User: What is the target?

Model: It is an ArsC/Spx/MgsR family protein from Lactococcus, possibly a single domain of it. The site is mostly helical, with adjoining loops, and mixes charged and nonpolar side chains. Every structure and binding outcome here is computed, and none is measured.

User: The target sequence is: MITIYYNKSDASSKRVLKWMDIHQVAYESYSIKKISKEDLVKILSLTDKGIKEILKQKKCSSQNQVKIEKLYGMNMDEALSYITFHPELLCTPIIFSDNKILVGYNEVEIRQFIPRRFRKRYF

The starting design, a 69-residue minibinder, is: MIKPAEIRTIEQLYRYRKQSLRILLRRSSDPEERKLIKEFLADVERTEQGHFNDPVNGRMMKFIRENLQ

Structure prediction before any mutation:
Amino acid sequence: MITIYYNKSDASSKRVLKWMDIHQVAYESYSIKKISKEDLVKILSLTDKGIKEILKQKKCSSQNQVKIEKLYGMNMDEALSYITFHPELLCTPIIFSDNKILVGYNEVEIRQFIPRRFRKRYF
Amino acid sequence: MIKPAEIRTIEQLYRYRKQSLRILLRRSSDPEERKLIKEFLADVERTEQGHFNDPVNGRMMKFIRENLQ
Repeated sequence: MITIYYNKSDASSKRVLKWMDIHQVAYESYSIKKISKEDLVKILSLTDKGIKEILKQKKCSSQNQVKIEKLYGMNMDEALSYITFHPELLCTPIIFSDNKILVGYNEVEIRQFIPRRFRKRYF
Repeated sequence: MIKPAEIRTIEQLYRYRKQSLRILLRRSSDPEERKLIKEFLADVERTEQGHFNDPVNGRMMKFIRENLQ
């Protein structure tokens, strides 16, 4: 199952959802505001660089930068709980399955979610 | 052994890391690879007590994914 955490006002989120629909990729989607601690643990298990892959980098408010600095001082349990109350700290969209992850829209990397039997039709 | 699809809690994540690294250690005959795996095993215990943003967490997961099929 492919899960997508999105933000309605985010252009990258809209692009990903449209791409999935056009390519007939089955998924379930949720507002980023509904991110669960369990899904955060799963997401972290899929990352190559840890939490940095899913946190906003530049162009976040100075208030959000202060919150991210506080987050870096927490242990794992505290941090994941904090993120569920502060989902604005996360990049959107977050797209994942049992063994794959993508953060944001990337026209090359998003192809990893096409079922293997269909990929040969596009290449 | 816990499977990647079953990971939902921090305890399950750390258990998966330990189990995976122990398997890889048993299979490895390369001295440099064995040293890296032993360092990751020591890091699992340290990161359970450490800060959330420790980059070793990501490098360890990448290593496990690349080497455990």

Binder Ile7, in a loop, rests on target Ser45. What does editing isoleucine 7 to valine do?

Model: The mutant ranks lower than the parent, the best design so far. It cannot be placed reliably on the target, so the cause is uncertain.

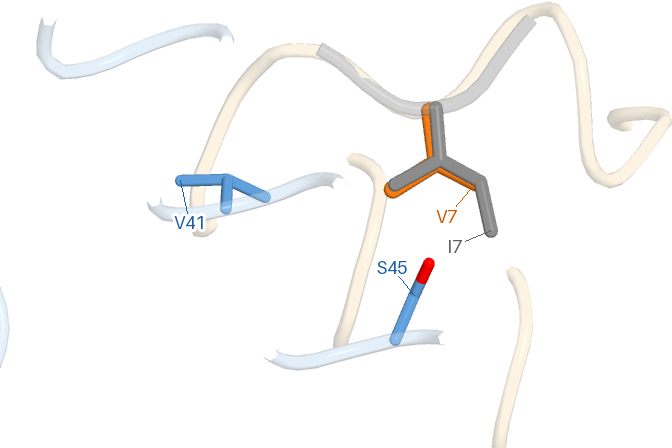
Isoleucine 7 to valine near target Val41 and Ser45, with the old side chain gray, the new one orange and target residues blue. Here and below, any dashes link polar atoms that lie close in one sampled model; some don't hold up in repeat predictions, and the text doesn't count them.

User: Arg65, in binder helix 3, hydrogen-bonds to the backbone of target Ser45, Leu46 and Thr47, lies against Leu46 and forms a salt bridge with Asp48. What about arginine 65 to methionine?

Model: Predicted affinity is lower. Met65 makes no lasting contact, and the binder shifts. Methionine has neither the charge nor the hydrogen-bond donors of arginine, which probably anchor this helix.

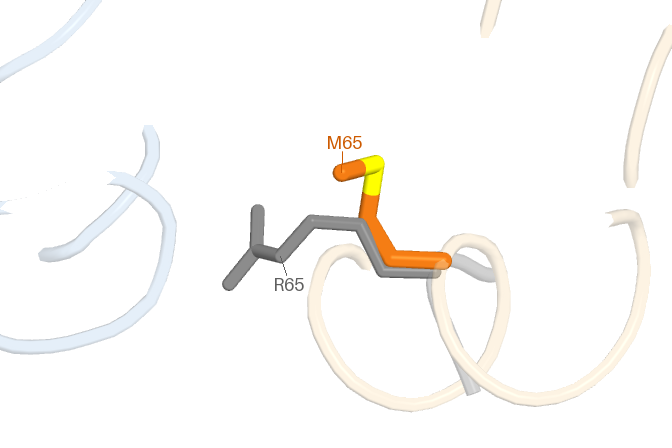
Arginine 65 to methionine, with the old binder overlaid on the new pose.

User: Leu13, in binder helix 1, touches target Val41 and Ser45. How does leucine 13 to methionine fare?

Model: It is a poorer predicted binder. Met13 keeps Val41 but trades Ser45 for target Met76. Branched leucine may fit this spot more snugly than a flexible chain.

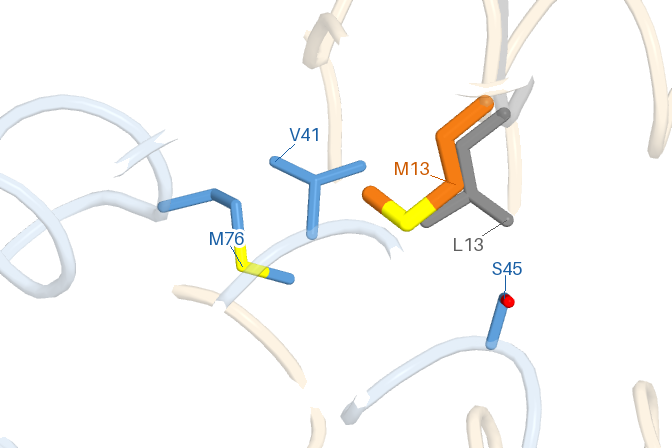
Leucine 13 to methionine beside target Val41, Ser45 and Met76.

User: Back at binder Arg65, with its backbone bonds and salt bridge, what about arginine 65 to leucine?

Model: The calculation disfavors it. Leu65 finds no stable partner, and the binder moves, bringing its Glu11 near the like charge of target Asp77. Again, a nonpolar side chain seems unable to replace arginine's polar bonds.

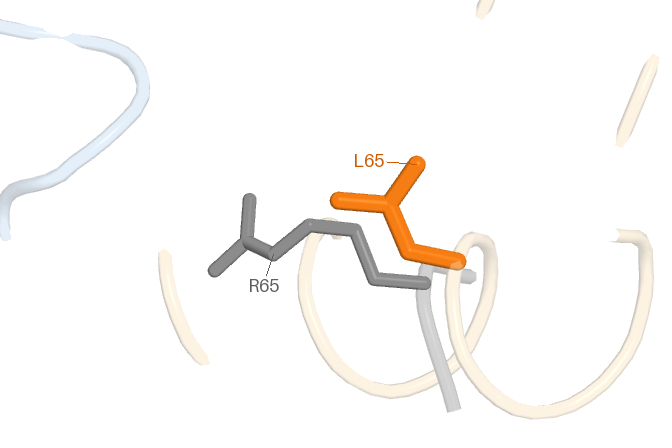
Arginine 65 to leucine, with the old binder overlaid on the new pose.

User: Arg8, in a binder loop, lies against target Glu38. What happens with arginine 8 to glutamate?

Model: This is predicted to weaken binding. Glu8 still touches Glu38, but two negative charges now sit together and probably repel.

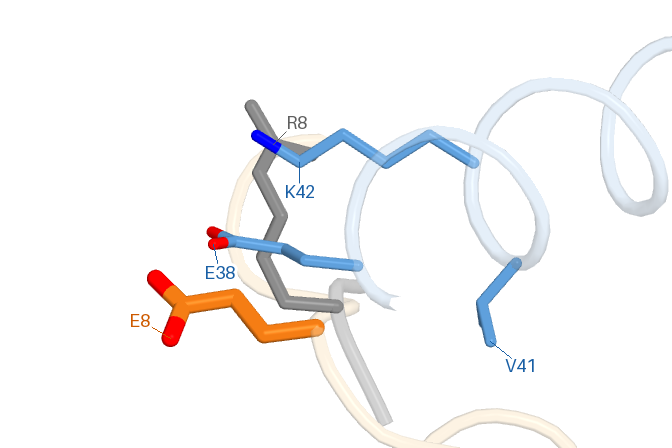
Arginine 8 to glutamate near target Glu38, Val41 and Lys42.

User: Gly58, in binder helix 3, only grazes the target loop from Thr47 to Gly50. And glycine 58 to lysine?

Model: It ranks lower. Lys58 just brushes target Asp48, while binder Arg65 loses its bonds to target Ser45 and Thr47. A side chain here may keep the helix from settling against the loop.

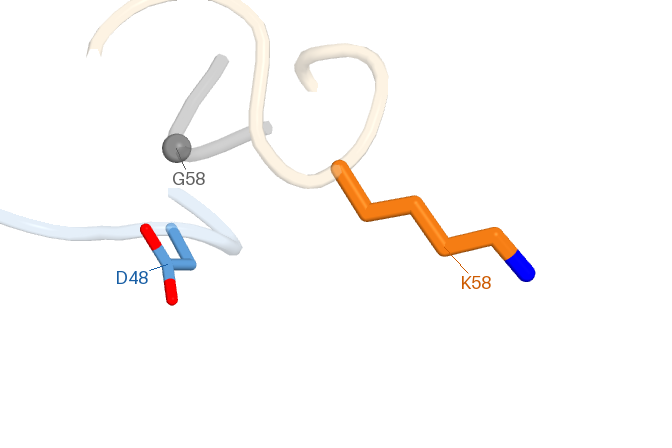
Glycine 58 to lysine near target Asp48, with the old binder overlaid on the new pose.

User: Tyr14, in binder helix 1, has only a glancing contact with target Met76. What does tyrosine 14 to leucine do?

Model: Predicted affinity is higher, and this mutant becomes the parent. Leu14 itself has no persistent target contact. Elsewhere, binder Thr47, Phe52 and Asp54 gain contacts with target Met76, Asn75 and Gly50, respectively, while the binder loses others at target Leu71, Tyr72 and Met74. The benefit may be indirect, with the smaller side chain letting nearby residues resettle.

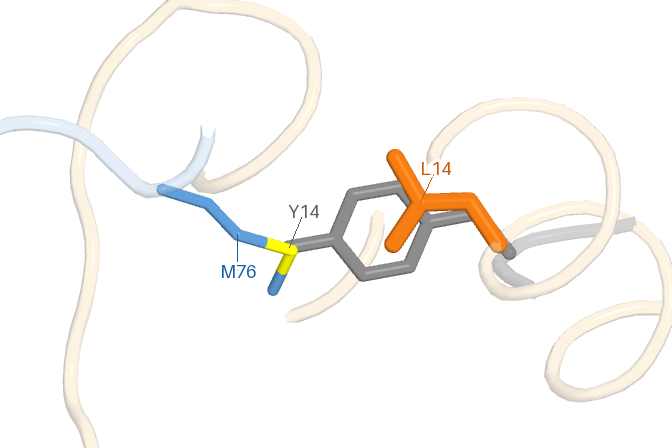
Tyrosine 14 to leucine near target Met76.

User: Binder Gly58 skims the target loop around Asp48. How about glycine 58 to arginine?

Model: This is a far poorer predicted binder, with no dependable placement. Together with lysine, it suggests little room for a long, positive side chain, despite the acidic neighbor.

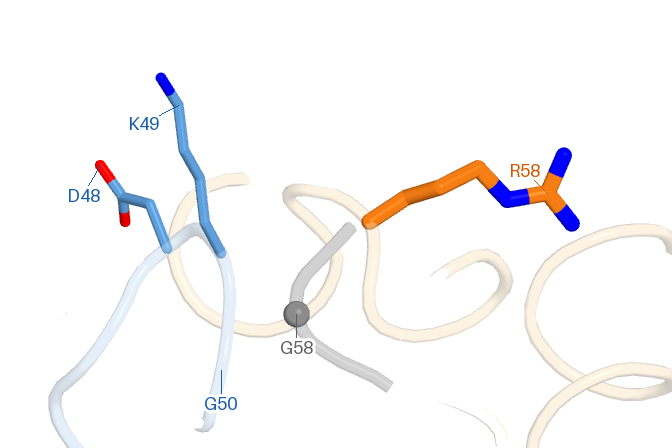
Glycine 58 to arginine by target Asp48, Lys49 and Gly50.

User: In this parent, binder Arg8 touches target Glu38 and sits near the like charge of Lys42. What about arginine 8 to aspartate?

Model: It is disfavored by the calculation. Asp8 still touches Glu38. As with glutamate, an acid seems a poor match there, even with Lys42 nearby.

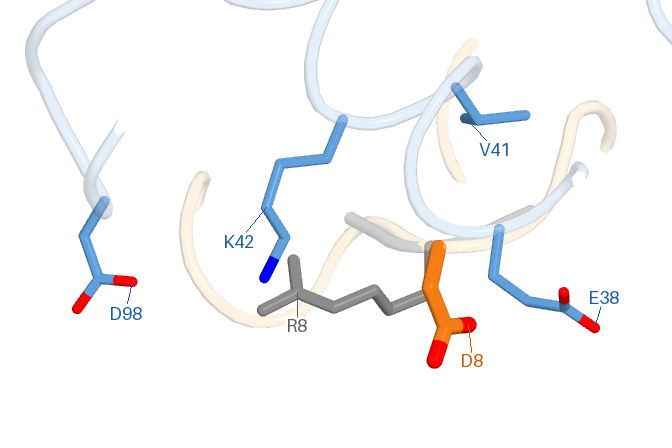
Arginine 8 to aspartate among target Glu38, Val41, Lys42 and Asp98.

User: Gln12, in binder helix 1, has no regular contact with the target. What comes of glutamine 12 to asparagine?

Model: The mutant ranks higher and is the new parent, carrying Leu14 and Asn12. Asn12 also stays off the target. However, binder Arg8 gains a salt bridge with target Asp39, and binder Arg59 a backbone hydrogen bond with target Asp48, while contacts from binder Ala5 to target Asp98 and binder Asp54 to target Tyr72 disappear. The new bonds may help, though how the edit produces them is unclear.

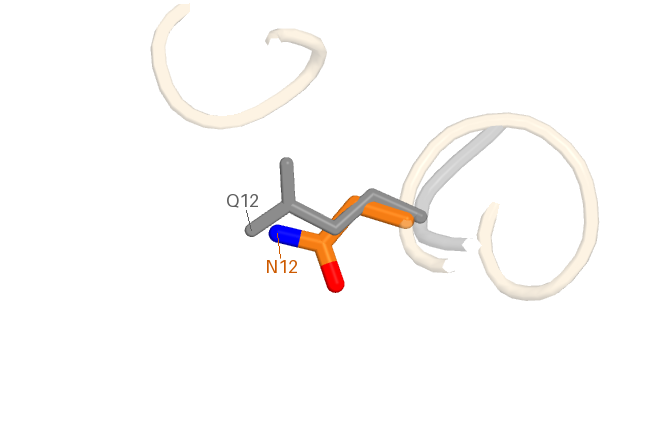
Glutamine 12 to asparagine, with no target residue close enough to draw.

User: Ile10, in binder helix 1, nestles against target Met76, Asp77 and Leu80. What about isoleucine 10 to proline?

Model: Binding is predicted to weaken. Pro10 touches target Val41 and Met76 but loses Asp77 and Leu80. Its compact ring probably fills this patch less well.

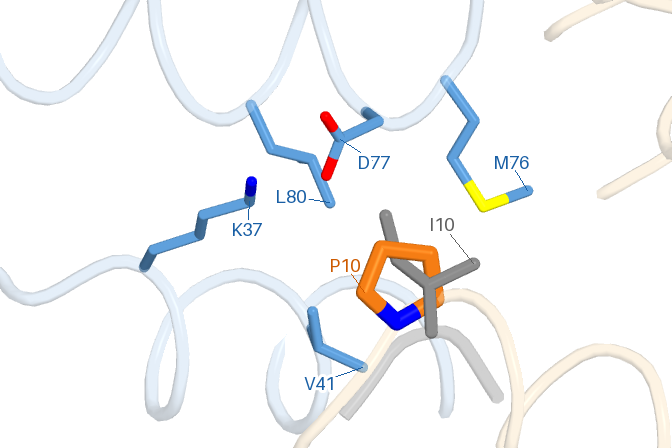
Isoleucine 10 to proline near target Val41, Met76, Asp77 and Leu80.

User: Binder Leu14 stays clear of the target. What does leucine 14 to tyrosine do in this parent?

Model: Predicted affinity is lower. Tyr14 now leans on target Met76, so an added contact need not help. This agrees with the earlier preference for leucine, which stays.

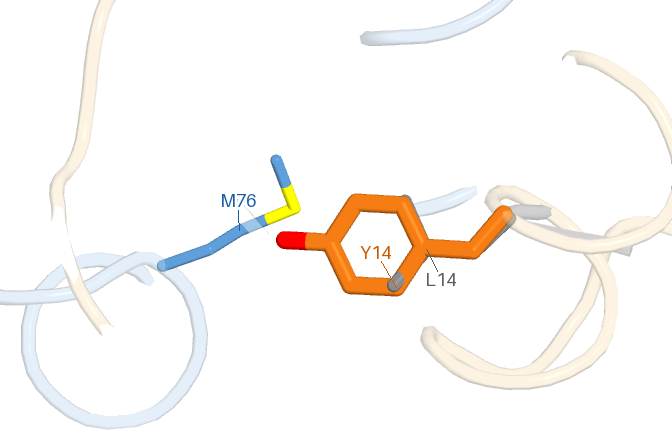
Leucine 14 to tyrosine beside target Met76.

User: Binder Arg8 now touches target Glu38 and Lys42 and forms salt bridges with Asp39 and Asp98. And arginine 8 to serine?

Model: It ranks far lower. Ser8 retains only Glu38. Every replacement tried here removes a long, positive side chain, which this acidic patch appears to need.

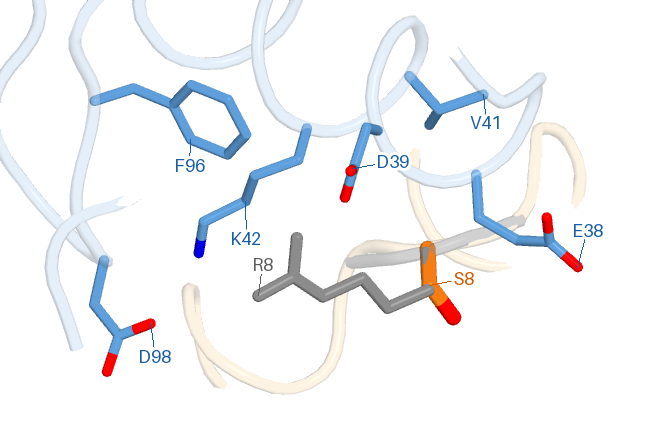
Arginine 8 to serine near target Glu38, Asp39, Lys42 and Asp98.

User: Met61, in binder helix 3, sits against target Ser45. How does methionine 61 to phenylalanine fare?

Model: The calculation strongly disfavors it. Phe61 still touches Ser45, so the contacts do not explain the drop. A rigid ring may fit poorly where methionine can bend.

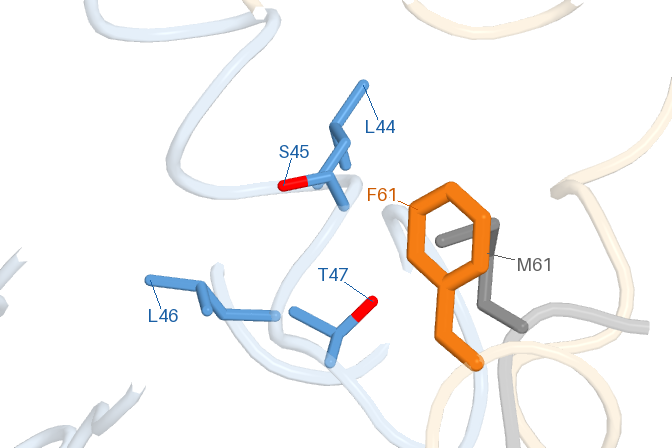
Methionine 61 to phenylalanine by target Leu44, Ser45, Leu46 and Thr47.

User: At that same contact with target Ser45, what about methionine 61 to lysine?

Model: Predicted affinity is much lower, and the complex cannot be modelled with confidence. Lysine is flexible but charged, so the position may need a chain that is both pliable and nonpolar.

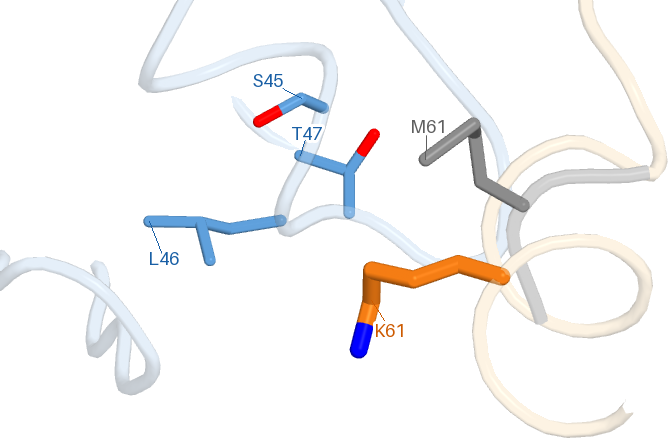
Methionine 61 to lysine by target Ser45, Leu46 and Thr47.

User: Binder Ile10 touches target Met76, Asp77 and Leu80. What happens with isoleucine 10 to leucine?

Model: The result is a much poorer predicted binder. Leu10 misses Leu80, as proline does, and binder Arg59 loses its backbone bond to target Asp48. Leucine and isoleucine are isomers, so shape seems to matter beyond size.

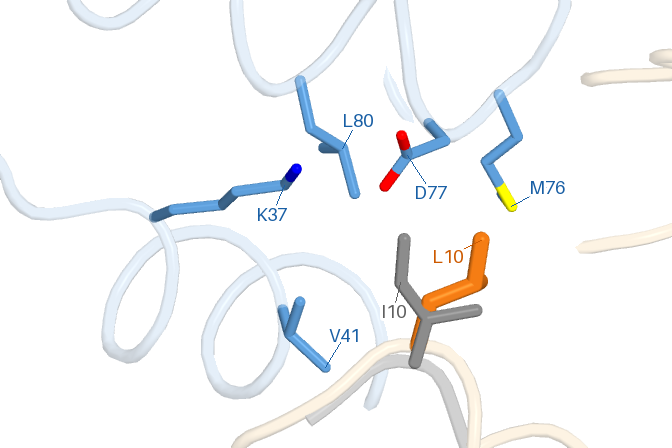
Isoleucine 10 to leucine near target Met76, Asp77 and Leu80.

User: Phe52, in a binder loop, lies on target Ile51, Asn75 and Met76. What about phenylalanine 52 to methionine?

Model: This is predicted to weaken binding greatly. Met52 keeps only Met76, the binder shifts, and its Asp54 loses hold of target Gly50 and Ile51. The broad ring probably seats this part of the binder.

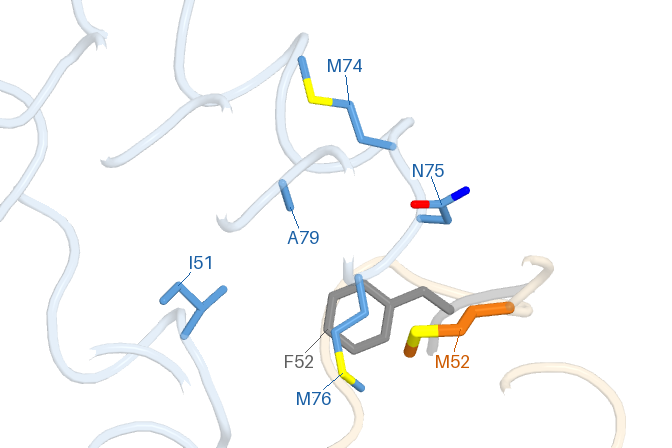
Phenylalanine 52 to methionine near target Ile51, Asn75 and Met76.

User: Binder Ile7 rests on target Ser45. What does isoleucine 7 to tyrosine do?

Model: The mutant ranks far lower. Tyr7 still touches Ser45, but binder Arg65 loses its bond to the backbone of target Leu46. Since smaller valine is also disfavored, the fit here may be size-sensitive.

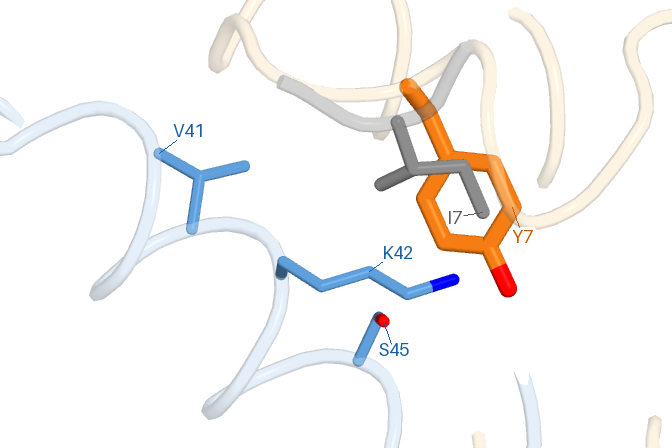
Isoleucine 7 to tyrosine near target Val41, Lys42 and Ser45.

User: Which design is best overall?

Model: The one carrying tyrosine 14 to leucine and glutamine 12 to asparagine. It ranks far higher than the start, and its interface is predicted with confidence.

Its sequence is: MIKPAEIRTIENLLRYRKQSLRILLRRSSDPEERKLIKEFLADVERTEQGHFNDPVNGRMMKFIRENLQ

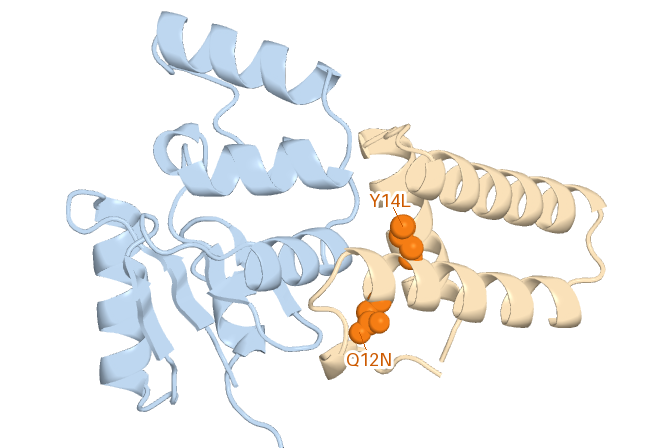
The final complex, with the target pale blue, the binder pale orange and the changed side chains as orange spheres.

User: What does this target want from a binder?

Model: The predictions favor arginine at binder position 8, facing target Asp39 and Asp98, and at 65, bonding to target Asp48 and the backbone just before it. They favor closely fitting nonpolar side chains in between: binder Ile7, Leu13 and Met61 around target Ser45, and binder Ile10 and Phe52 around target Met76. Binder Asp54 and Arg59 add bonds to the target backbone, though neither is tested by an edit. Just off the interface, binder Asn12 and Leu14 are preferred.

The predictions disfavor acids or serine at binder position 8, nonpolar replacements at 65, long positive side chains in place of Gly58, and a ring or positive charge at 61. Even conservative swaps at 7, 10 and 13 rank lower, so those nonpolar contacts are best kept in their original shapes.